User: The target is a putative restriction endonuclease domain-containing protein from Roseateles: MAYPQTTKQCMTSDEFLAWSSDDGLRYELIDGQTIVMQTPIDRHQTVMGNIWLACRQHLKDTACTAYMALDVRVDDANCLVPDVFVTCGREDKATPRGKTHVPLVVEVLSPSTAAFDRNGKFARYRRLPALCEYMLVDVERLSTEVHRRCPDGAWEVLRHSAADIVELMSIDLQLRGDLIFADLERAA

The starting antibody Fv is: VH: QVQLVQSGAEVKKPGASVKVSCKASGYTFTKSAIHWVRQAPGQGLEWMGYINPGNGETSYHQNFKDRVTMTRDTSISTAYMELSRLRSDDTAVYYCARFDRVKKSVYGMGIWGQGTTVTVSS VL: DIVMSQSPSSLSASVGDRVTITCKSSQSPEYALPAKMYFAWYQQKPGKSPKLLIYWAYRLASGVPDRFSGSGSGTDFTLTISSLQPEDFATYYCQQGFGVFTFGQGTKLEIK

Predicted starting complex, target first:
């Protein structure tokens, strides 16, 4: 009889997606390690909901669907959970968790996650073959940046203030800044 | 001014290799991919592949993946395309091209080299 | 690979004519929403390098006259020249790409 020795430091994406924690917490899988997701605050939730609603309404009657807080399977060791994302893949309609055809990812920054969202998560999301745009939303500065994949594999950055229209070319949406930042109670 | 200047015409025998150079000037070489496009006499444009000079990553069209190698030398802002095991139907003008980055969001090959004629004859 | 089919292969027209060239992509419609981001039209005259005309399916490249226009969605794209000029007689190519790129076979526009 072998010793029961497991190391969850090397969990695969398939194992993660089949896994159910019994602790009531939400997790991401990052380089094979389960990471507990942080509880958002009201400003984060408001902006996330505003963006999701705009995408959902725009994508009505298309092959694409916007989701909040659902798994995206990046590779065999990474399953990330964007604040908002869009999927357009036929196979994704039959896959409850771990969507893979994701042209747009949106992350709403919090102070505790901003550096990873700008660098570590983006590096992983870039592995998604369908990813066209990665949008970062700063609820403190009321600003956005959109990283857009150029056809030659390079990435450009488009920065916007609160009053600007944000063009999301991946889903053919012109998203007004006043809709993104609507109903924030602590706006500067 | 933004320029791509290619090496001169080449005459090769079947079975040989050719290496075409593309020297970039007037912009930051590592910021934009260099594409290679060929055109046989009287024929259309055929995309061969690209290289990202910043990291050396390449993407090759399936028709060329076994015979083409794209490289760069960032110290002299030069990209290279090498095509091996040449056949007579590889006779073409070979262009390098870059996306026009004068403004962000231009997603097309706006800057082209002058072309390099490669003739493969037995 | 994505295949780009242009129509017509050749076309004769007179100065002042309105000309339309179409391009169809083999890409599935369900994956075609971002396709216009990566769709372009080029003009090439004999002995010259190609010249970018249209990117993002409808945006004019710098220095391109406004008689040129592009449109399209999904897998069907169109280049229109509203009033043909003598300098517009050339071969036109569509192109699409996202990591891997493909040109259409070309449309030769000749003076009638």
């Amino acid at each position: 009889m072998a010793y029961p020795q497991t190391t969850k430091q090397c969990m695969t994406s398939d194992e993660f997606l089949a896994w159910s924690s019994d602790d009531g917490l939400r997790y991401e899988l990052i380089d094979g390690q389960t990471i507990v997701m942080q509880t958002p605050i009201d400003r984060h939730q408001t902006v996330m909901g505003n963006i999701w609603l705009a995408c959902r309404q725009h994508l009505k009657d298309t092959a694409c669907t916007a989701y909040m807080a659902l798994d995206v399977r990046v590779d065999d060791a990474n399953c990330l959970v964007p604040d908002v994302f869009v999927t357009c893949g036929r196979e994704d309609k039959a896959t409850p968790r771990g969507k893979t055809h994701v042209p747009l990812v949106v992350e709403v920054l919090s102070p505790s996650t901003a550096a990873f969202d700008r660098n570590g998560k983006f590096a992983r999301y870039r592995r998604l073959p369908a990813l066209c745009e990665y949008m970062l939303v700063d609820v403190e500065r009321l600003s956005t940046e959109v990283h857009r994949r150029c056809p030659d594999g390079a990435w450009e950055v488009l920065r916007h203030s609160a009053a600007d229209i944000v063009e999301l070319m991946s889903i053919d949406l012109q998203l007004r800044g006043d809709l993104i930042f609507a109903d924030l109670e602590r706006a500067a | 001014q933004v320029q791509l200047v290619q090496s001169g015409a080449e005459v090769k025998k079947p079975g040989a290799s050719v290496k075409v150079s593309c020297k970039a000037s007037g912009y930051t070489f590592t910021k934009s991919a260099i594409h290679w496009v060929r055109q046989a006499p009287g024929q259309g444009l055929e995309w061969m592949g690209y290289i990202n000079p910043g990291n050396g990553e390449t993407s090759y069209h399936q028709n060329f993946k076994d015979r083409v190698t794209m490289t760069r030398d960032t110290s002299i802002s030069t990209a290279y395309m090498e095509l091996s095991r040449l056949r007579s139907d590889d006779t073409a003008v070979y262009y390098c091209a870059r996306f026009d980055r004068v403004k962000k969001s231009v997603y097309g090959m706006g800057i082209w080299g002058q072309g390099t004629t490669v003739t493969v004859s037995s | 690979d994505i295949v780009m089919s242009q129509s017509p292969s050749s076309l004769s027209a007179s100065v002042g004519d309105r000309v339309t060239i179409t391009c169809k992509s083999s890409q599935s419609p369900e994956y075609a929403l971002p396709a216009k981001m990566y769709f372009a039209w080029y003009q090439q005259k004999p002995g010259k390098s190609p010249k970018l005309l249209i990117y993002w399916a409808y945006r004019l490249a710098s220095g391109v006259p406004d008689r040129f226009s592009g449109s399209g969605s999904g897998t069907d794209f169109t280049l229109t020249i509203s009033s043909l000029q003598p300098e517009d007689f050339a071969t036109y190519y569509c192109q699409q790409g996202f990591g891997v790129f493909t040109f259409g076979q070309g449309t030769k526009l000749e003076i009638k």

Where do they meet?

Model: The heavy-chain loops gather around target Pro151 and Asp152, while the light chain also reaches target Cys64, Cys132, Glu167, Met169 and Asp172. Numbering is sequential along each chain. All structures and outcomes here are computed, not measured.

User: Light Leu33 rests against target Cys64. How does light L33S fare against the starting template?

Model: It is predicted to fare worse, with no reliable pose. Serine probably gives up useful nonpolar contact.

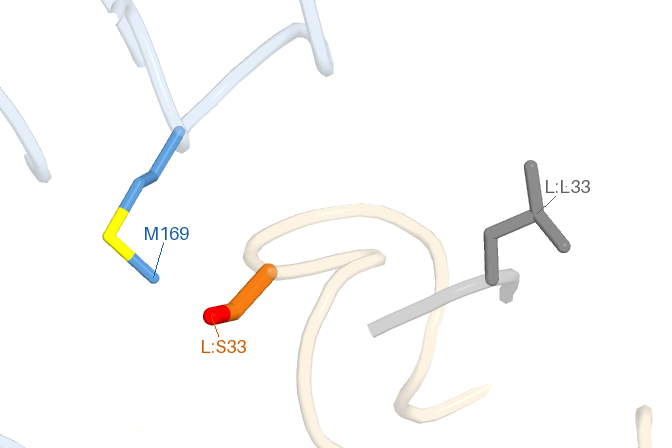
Light L33S near target Met169, with the old binder overlaid on the new pose, the old side chain gray, the new orange and the target blue. Dashes in these pictures mark polar contacts in a single prediction; only those that persist from model to model count as bonds in the text.

User: Heavy Ser105 grazes target Glu156, and light Tyr58 grazes target Glu167. True or false: heavy S105Y + light Y58K would outperform the template.

Model: False, it is expected to underperform. Its placement is uncertain, so contacts cannot explain why.

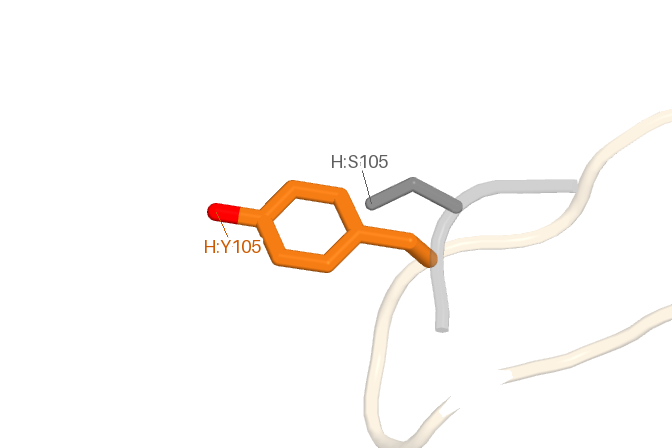
Heavy S105Y, with no target residue close enough to draw.

User: Light Arg59 forms a salt bridge with target Glu167, and light Phe98 lies against target Cys132 and Arg149. Evaluate light R59Y + light F98G: better, worse or equivalent?

Model: A worse predicted binder, without a settled pose. Losing the charge pair, the aromatic packing or both could be responsible.

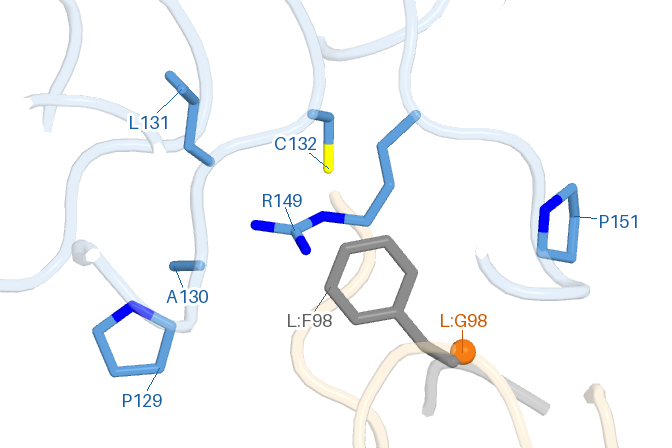
Light F98G near target Cys132, Arg149 and Pro151.

User: How does heavy S105Y fare alone, replacing the serine that skims target Glu156?

Model: Worse, by prediction. No dependable pose emerges, but tyrosine may be too bulky here.

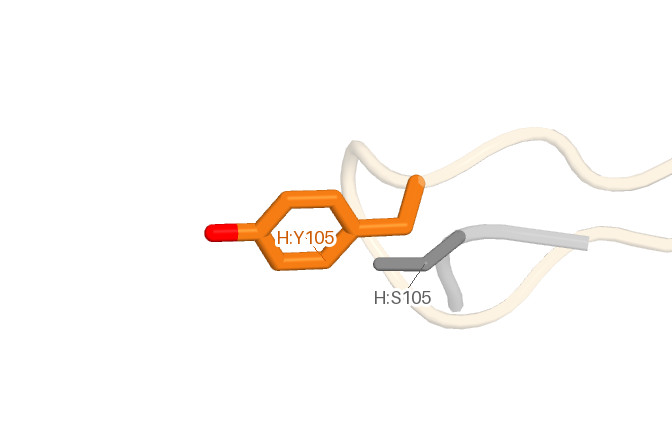
Heavy S105Y in overlay, with no target residue within drawing distance.

User: True or false: light L33F, enlarging the leucine on target Cys64, would outperform the template.

Model: True, it is predicted to, and it becomes the template. The ring touches target Leu59, Cys64, Ile171 and Asp172, and light Glu30 gains contact with target Gly89. Given serine's result, this largely hydrophobic patch seems to reward fuller coverage.

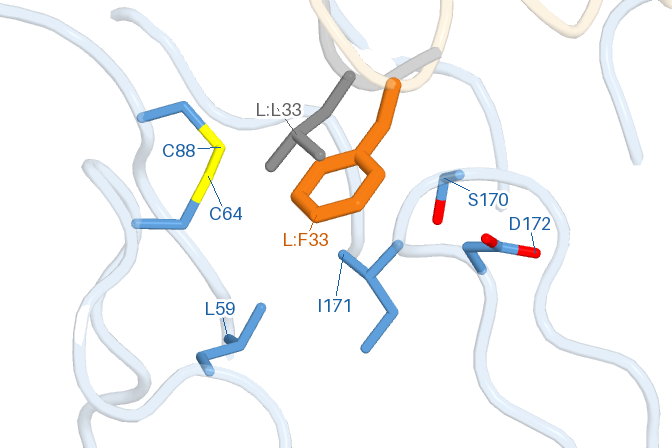
Light L33F among target Leu59, Cys64, Ile171 and Asp172.

User: Heavy Phe99 contacts target Pro151 and Asp152, heavy Arg101 touches target Cys150 and pairs with Asp152, and light Met37 meets target Arg148 and Met169. Evaluate heavy F99V + heavy R101N + light M37Y.

Model: A far worse binder in the prediction, with no trustworthy pose. Lost packing and charge pairing around target Asp152 may contribute, though no substitution is isolated.

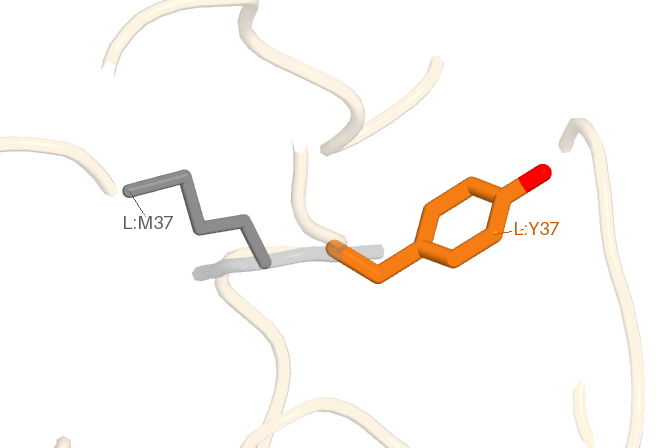
Light M37Y, with no target residue near enough to show.

User: How does heavy F99E + light R59V fare, replacing the ring on target Pro151 and Asp152 and the bridge to target Glu167?

Model: It is predicted to fare far worse, and its pose is unresolved. Glutamate may repel target Asp152, while valine cannot form a salt bridge.

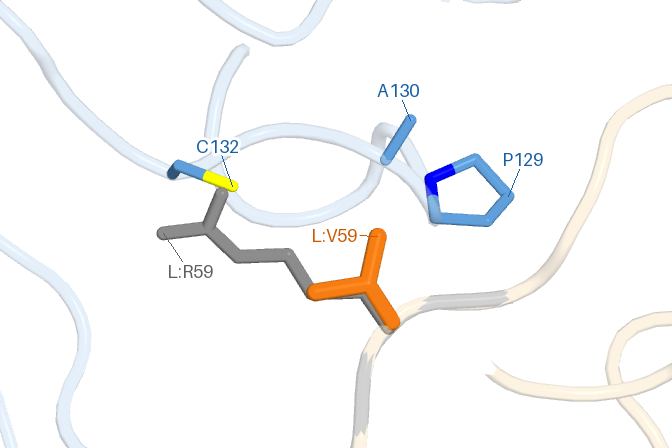
Light R59V in overlay near target Pro129, Ala130 and Cys132.

User: Light Glu30 touches target Gly89 and hydrogen-bonds with Arg90 and His101, while heavy Phe99 still covers target Pro151 and Asp152. True or false: heavy F99L + light E30D would outperform the template.

Model: True, as modelled, and both substitutions carry forward. Leucine keeps the ring's contacts. Aspartate keeps the hydrogen bonds and adds packing against target Arg90, while heavy Tyr107 gains packing against target Glu156. The shorter acid may fit more snugly, but either change could explain the gain.

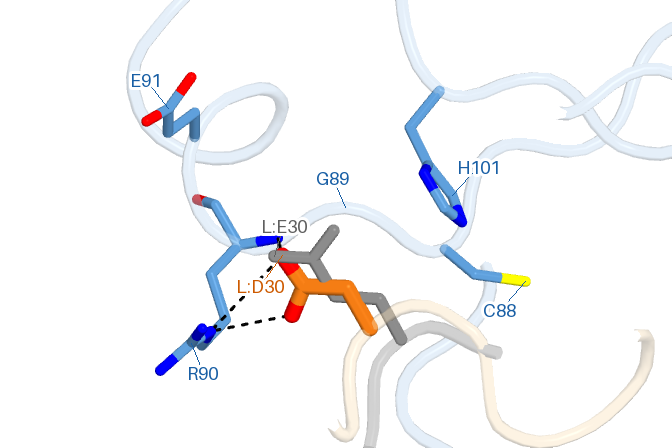
Light E30D beside target Gly89, Arg90 and His101.

User: Heavy Asn52 has no lasting target contact, and light Pro34 sits against target Cys132. Evaluate heavy N52Q + light P34A.

Model: A better predicted binder, and the new template. Glutamine hydrogen-bonds to the backbone of target Asp152, while alanine only brushes target Cys132. Light Trp56 gains target Glu167, and light Phe98 trades target Pro151 for Cys132. Glutamine's extra reach plausibly helps, though removing proline may also let the loop adjust.

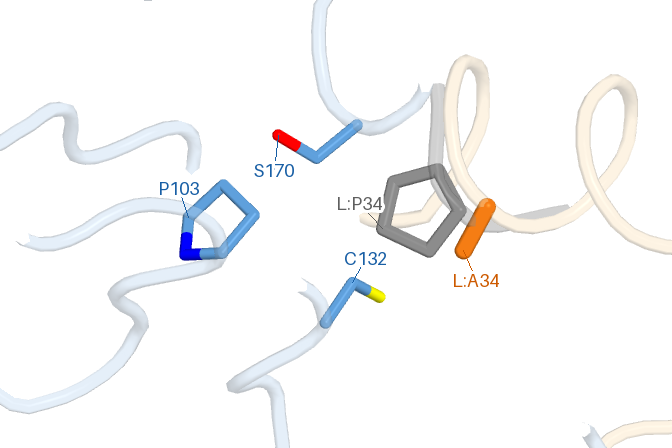
Light P34A near target Pro103, Cys132 and Ser170.

User: Heavy Ala33 touches target Asp152. Light Tyr38 contacts target Cys132, Pro151 and the Arg149 backbone, and light Tyr58 now hydrogen-bonds to target Asp172. How does heavy A33R + light Y38I + light Y58K fare?

Model: Far worse in the prediction, with no clear placement. Arginine may crowd target Asp152 despite their opposite charges, and isoleucine lacks tyrosine's hydrogen-bonding hydroxyl.

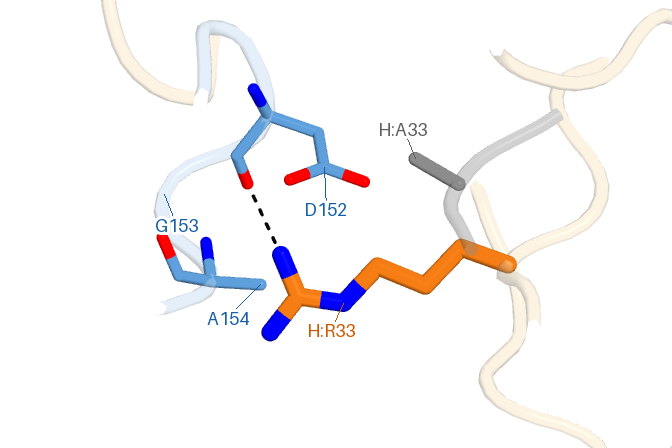
Heavy A33R beside target Asp152, Gly153 and Ala154.

User: Heavy Ala33 adjoins target Asp152, and light Phe33 covers the patch around target Leu59 and Ile171. True or false: heavy A33E + light F33Y would outperform the template.

Model: False, it is expected to fall far short, and its pose is uncertain. An acid beside an acid, or a hydroxyl in a nonpolar patch, could each be costly.

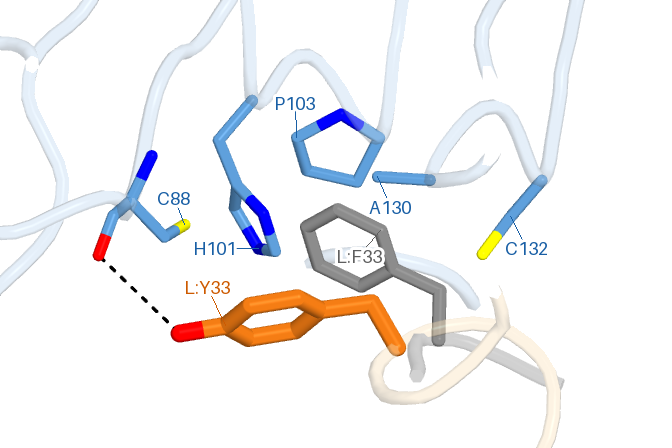
Light F33Y in overlay near target Cys88, His101 and Cys132.

User: Heavy Ser105 now hydrogen-bonds to target Arg148 and Glu156, light Asp30 pairs with target Arg90, and light Tyr31 rests on target His101 and Ala130. Evaluate heavy S105F + light D30E + light Y31A.

Model: A far worse computed binder. Phenylalanine meets target Arg148 and Leu158 but loses serine's side-chain hydrogen bonds, glutamate holds only the target Arg90 backbone, and alanine makes no stable contact. Heavy Arg101 gains a bridge to target Glu156, apparently too little to offset these losses and reduced heavy-chain packing elsewhere.

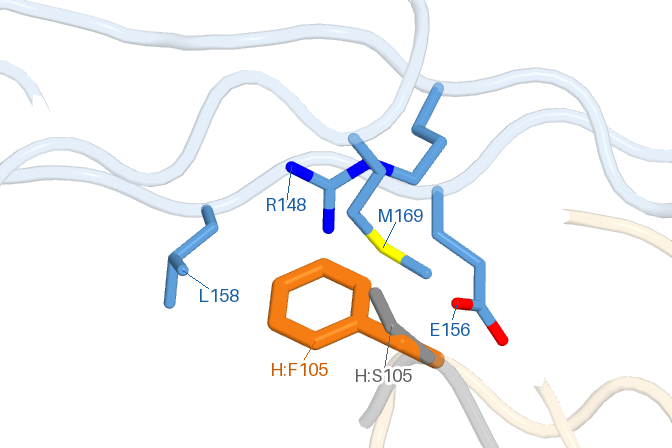
Heavy S105F among target Arg148, Glu156 and Leu158.

User: Heavy Tyr107 spans target Arg148, Cys150, Pro151, Glu156 and Met169. Light Met37 contacts target Cys132, Arg148 and Met169, and light Gly97 grazes target Pro151. How does heavy Y107L + light M37F + light G97M fare?

Model: This candidate is predicted to fare far worse. The pose shifts, leucine disengages, phenylalanine retains only target Met169, and the new methionine adds no contact. Heavy Lys104 also loses target Val157 and Leu158. The original tyrosine and methionine probably help seat the antibody.

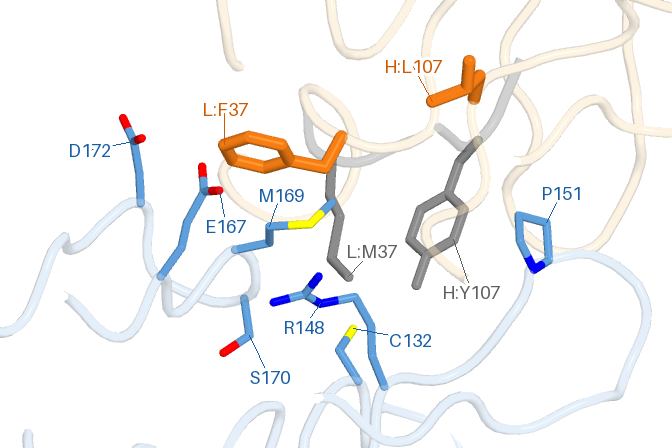
Light M37F and heavy Y107L near target Arg148, Pro151 and Met169.

User: Heavy Lys104 contacts target Leu158 and the Val157 backbone, light Pro29 skims target Arg90, and light Tyr58 hydrogen-bonds to target Asp172. True or false: heavy K104R + light P29E + light Y58K would outperform the template.

Model: True, by prediction, so it becomes the template. Arginine preserves the old contacts, glutamate has no steady partner, and light Lys58 forms a salt bridge with target Asp172. That bridge may help, but light Y58K is never isolated and also appears in losing candidates.

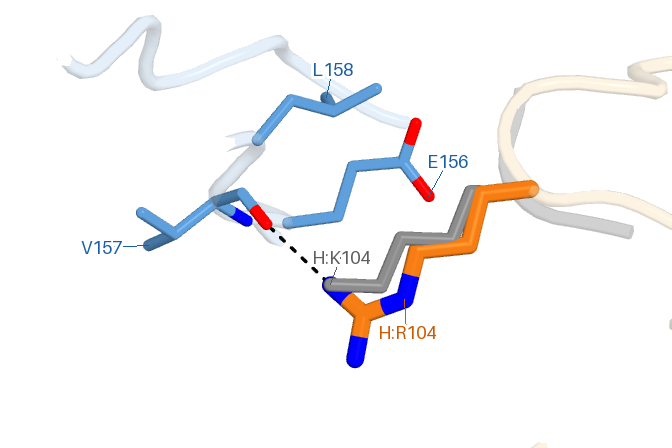
Heavy K104R beside target Glu156, Val157 and Leu158.

User: Heavy Ser105 bonds to target Arg148 and Glu156, light Tyr31 touches target His101 and Ala130, and light Trp56 covers target Glu167, Met169 and Asp172. Evaluate heavy S105Q + light Y31Q + light W56S.

Model: A far worse predicted binder. Heavy Gln105 touches only target Leu158, light Gln31 keeps only target His101, and light Ser56 scarcely reaches target Met169. Lost hydrogen bonds and aromatic surface likely outweigh a new bond from heavy Tyr50 to the target Asp152 backbone.

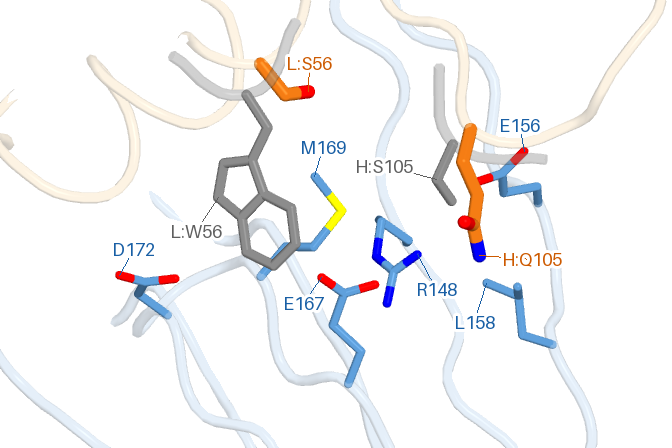
Heavy S105Q and light W56S near target Arg148, Glu156, Leu158 and Met169.

User: Which design comes out best?

Model: The one carrying heavy N52Q + F99L + K104R and light P29E + E30D + L33F + P34A + Y58K. It has a confidently modelled interface and is predicted to bind far better than the start.

Its sequence is: VH: QVQLVQSGAEVKKPGASVKVSCKASGYTFTKSAIHWVRQAPGQGLEWMGYIQPGNGETSYHQNFKDRVTMTRDTSISTAYMELSRLRSDDTAVYYCARLDRVKRSVYGMGIWGQGTTVTVSS VL: DIVMSQSPSSLSASVGDRVTITCKSSQSEDYAFAAKMYFAWYQQKPGKSPKLLIYWAKRLASGVPDRFSGSGSGTDFTLTISSLQPEDFATYYCQQGFGVFTFGQGTKLEIK

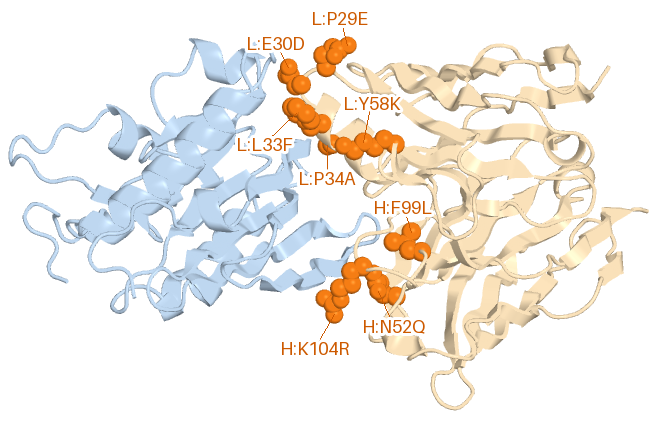
The whole final complex, with the target pale blue, the binder pale orange and side chains that differ from the start as orange spheres.

User: What does this target want from a binder?

Model: The predictions favor enclosing target Pro151 and Asp152 with small heavy Ala33, nonpolar heavy Leu99, hydrogen-bonding heavy His35 and Gln52, and the rings of heavy Tyr107 and light Tyr38. Small, polar heavy Ser105 suits target Arg148 and Glu156.

They also favor light Phe33 on the hydrophobic patch, light Met37 and Trp56 over target Met169, and light Tyr31 against target His101. Charges are complementary: light Asp30 faces target Arg90, light Lys36 and Lys58 face target Asp172, and light Arg59 faces target Glu167.

They disfavor serine at light 33 and bulk at heavy 105. Less certainly, since the evidence comes from combined substitutions, they argue against placing acids beside target Asp152, breaking salt bridges, or trimming the rings of heavy Tyr107 and light Tyr31, Tyr38, Trp56 and Phe98.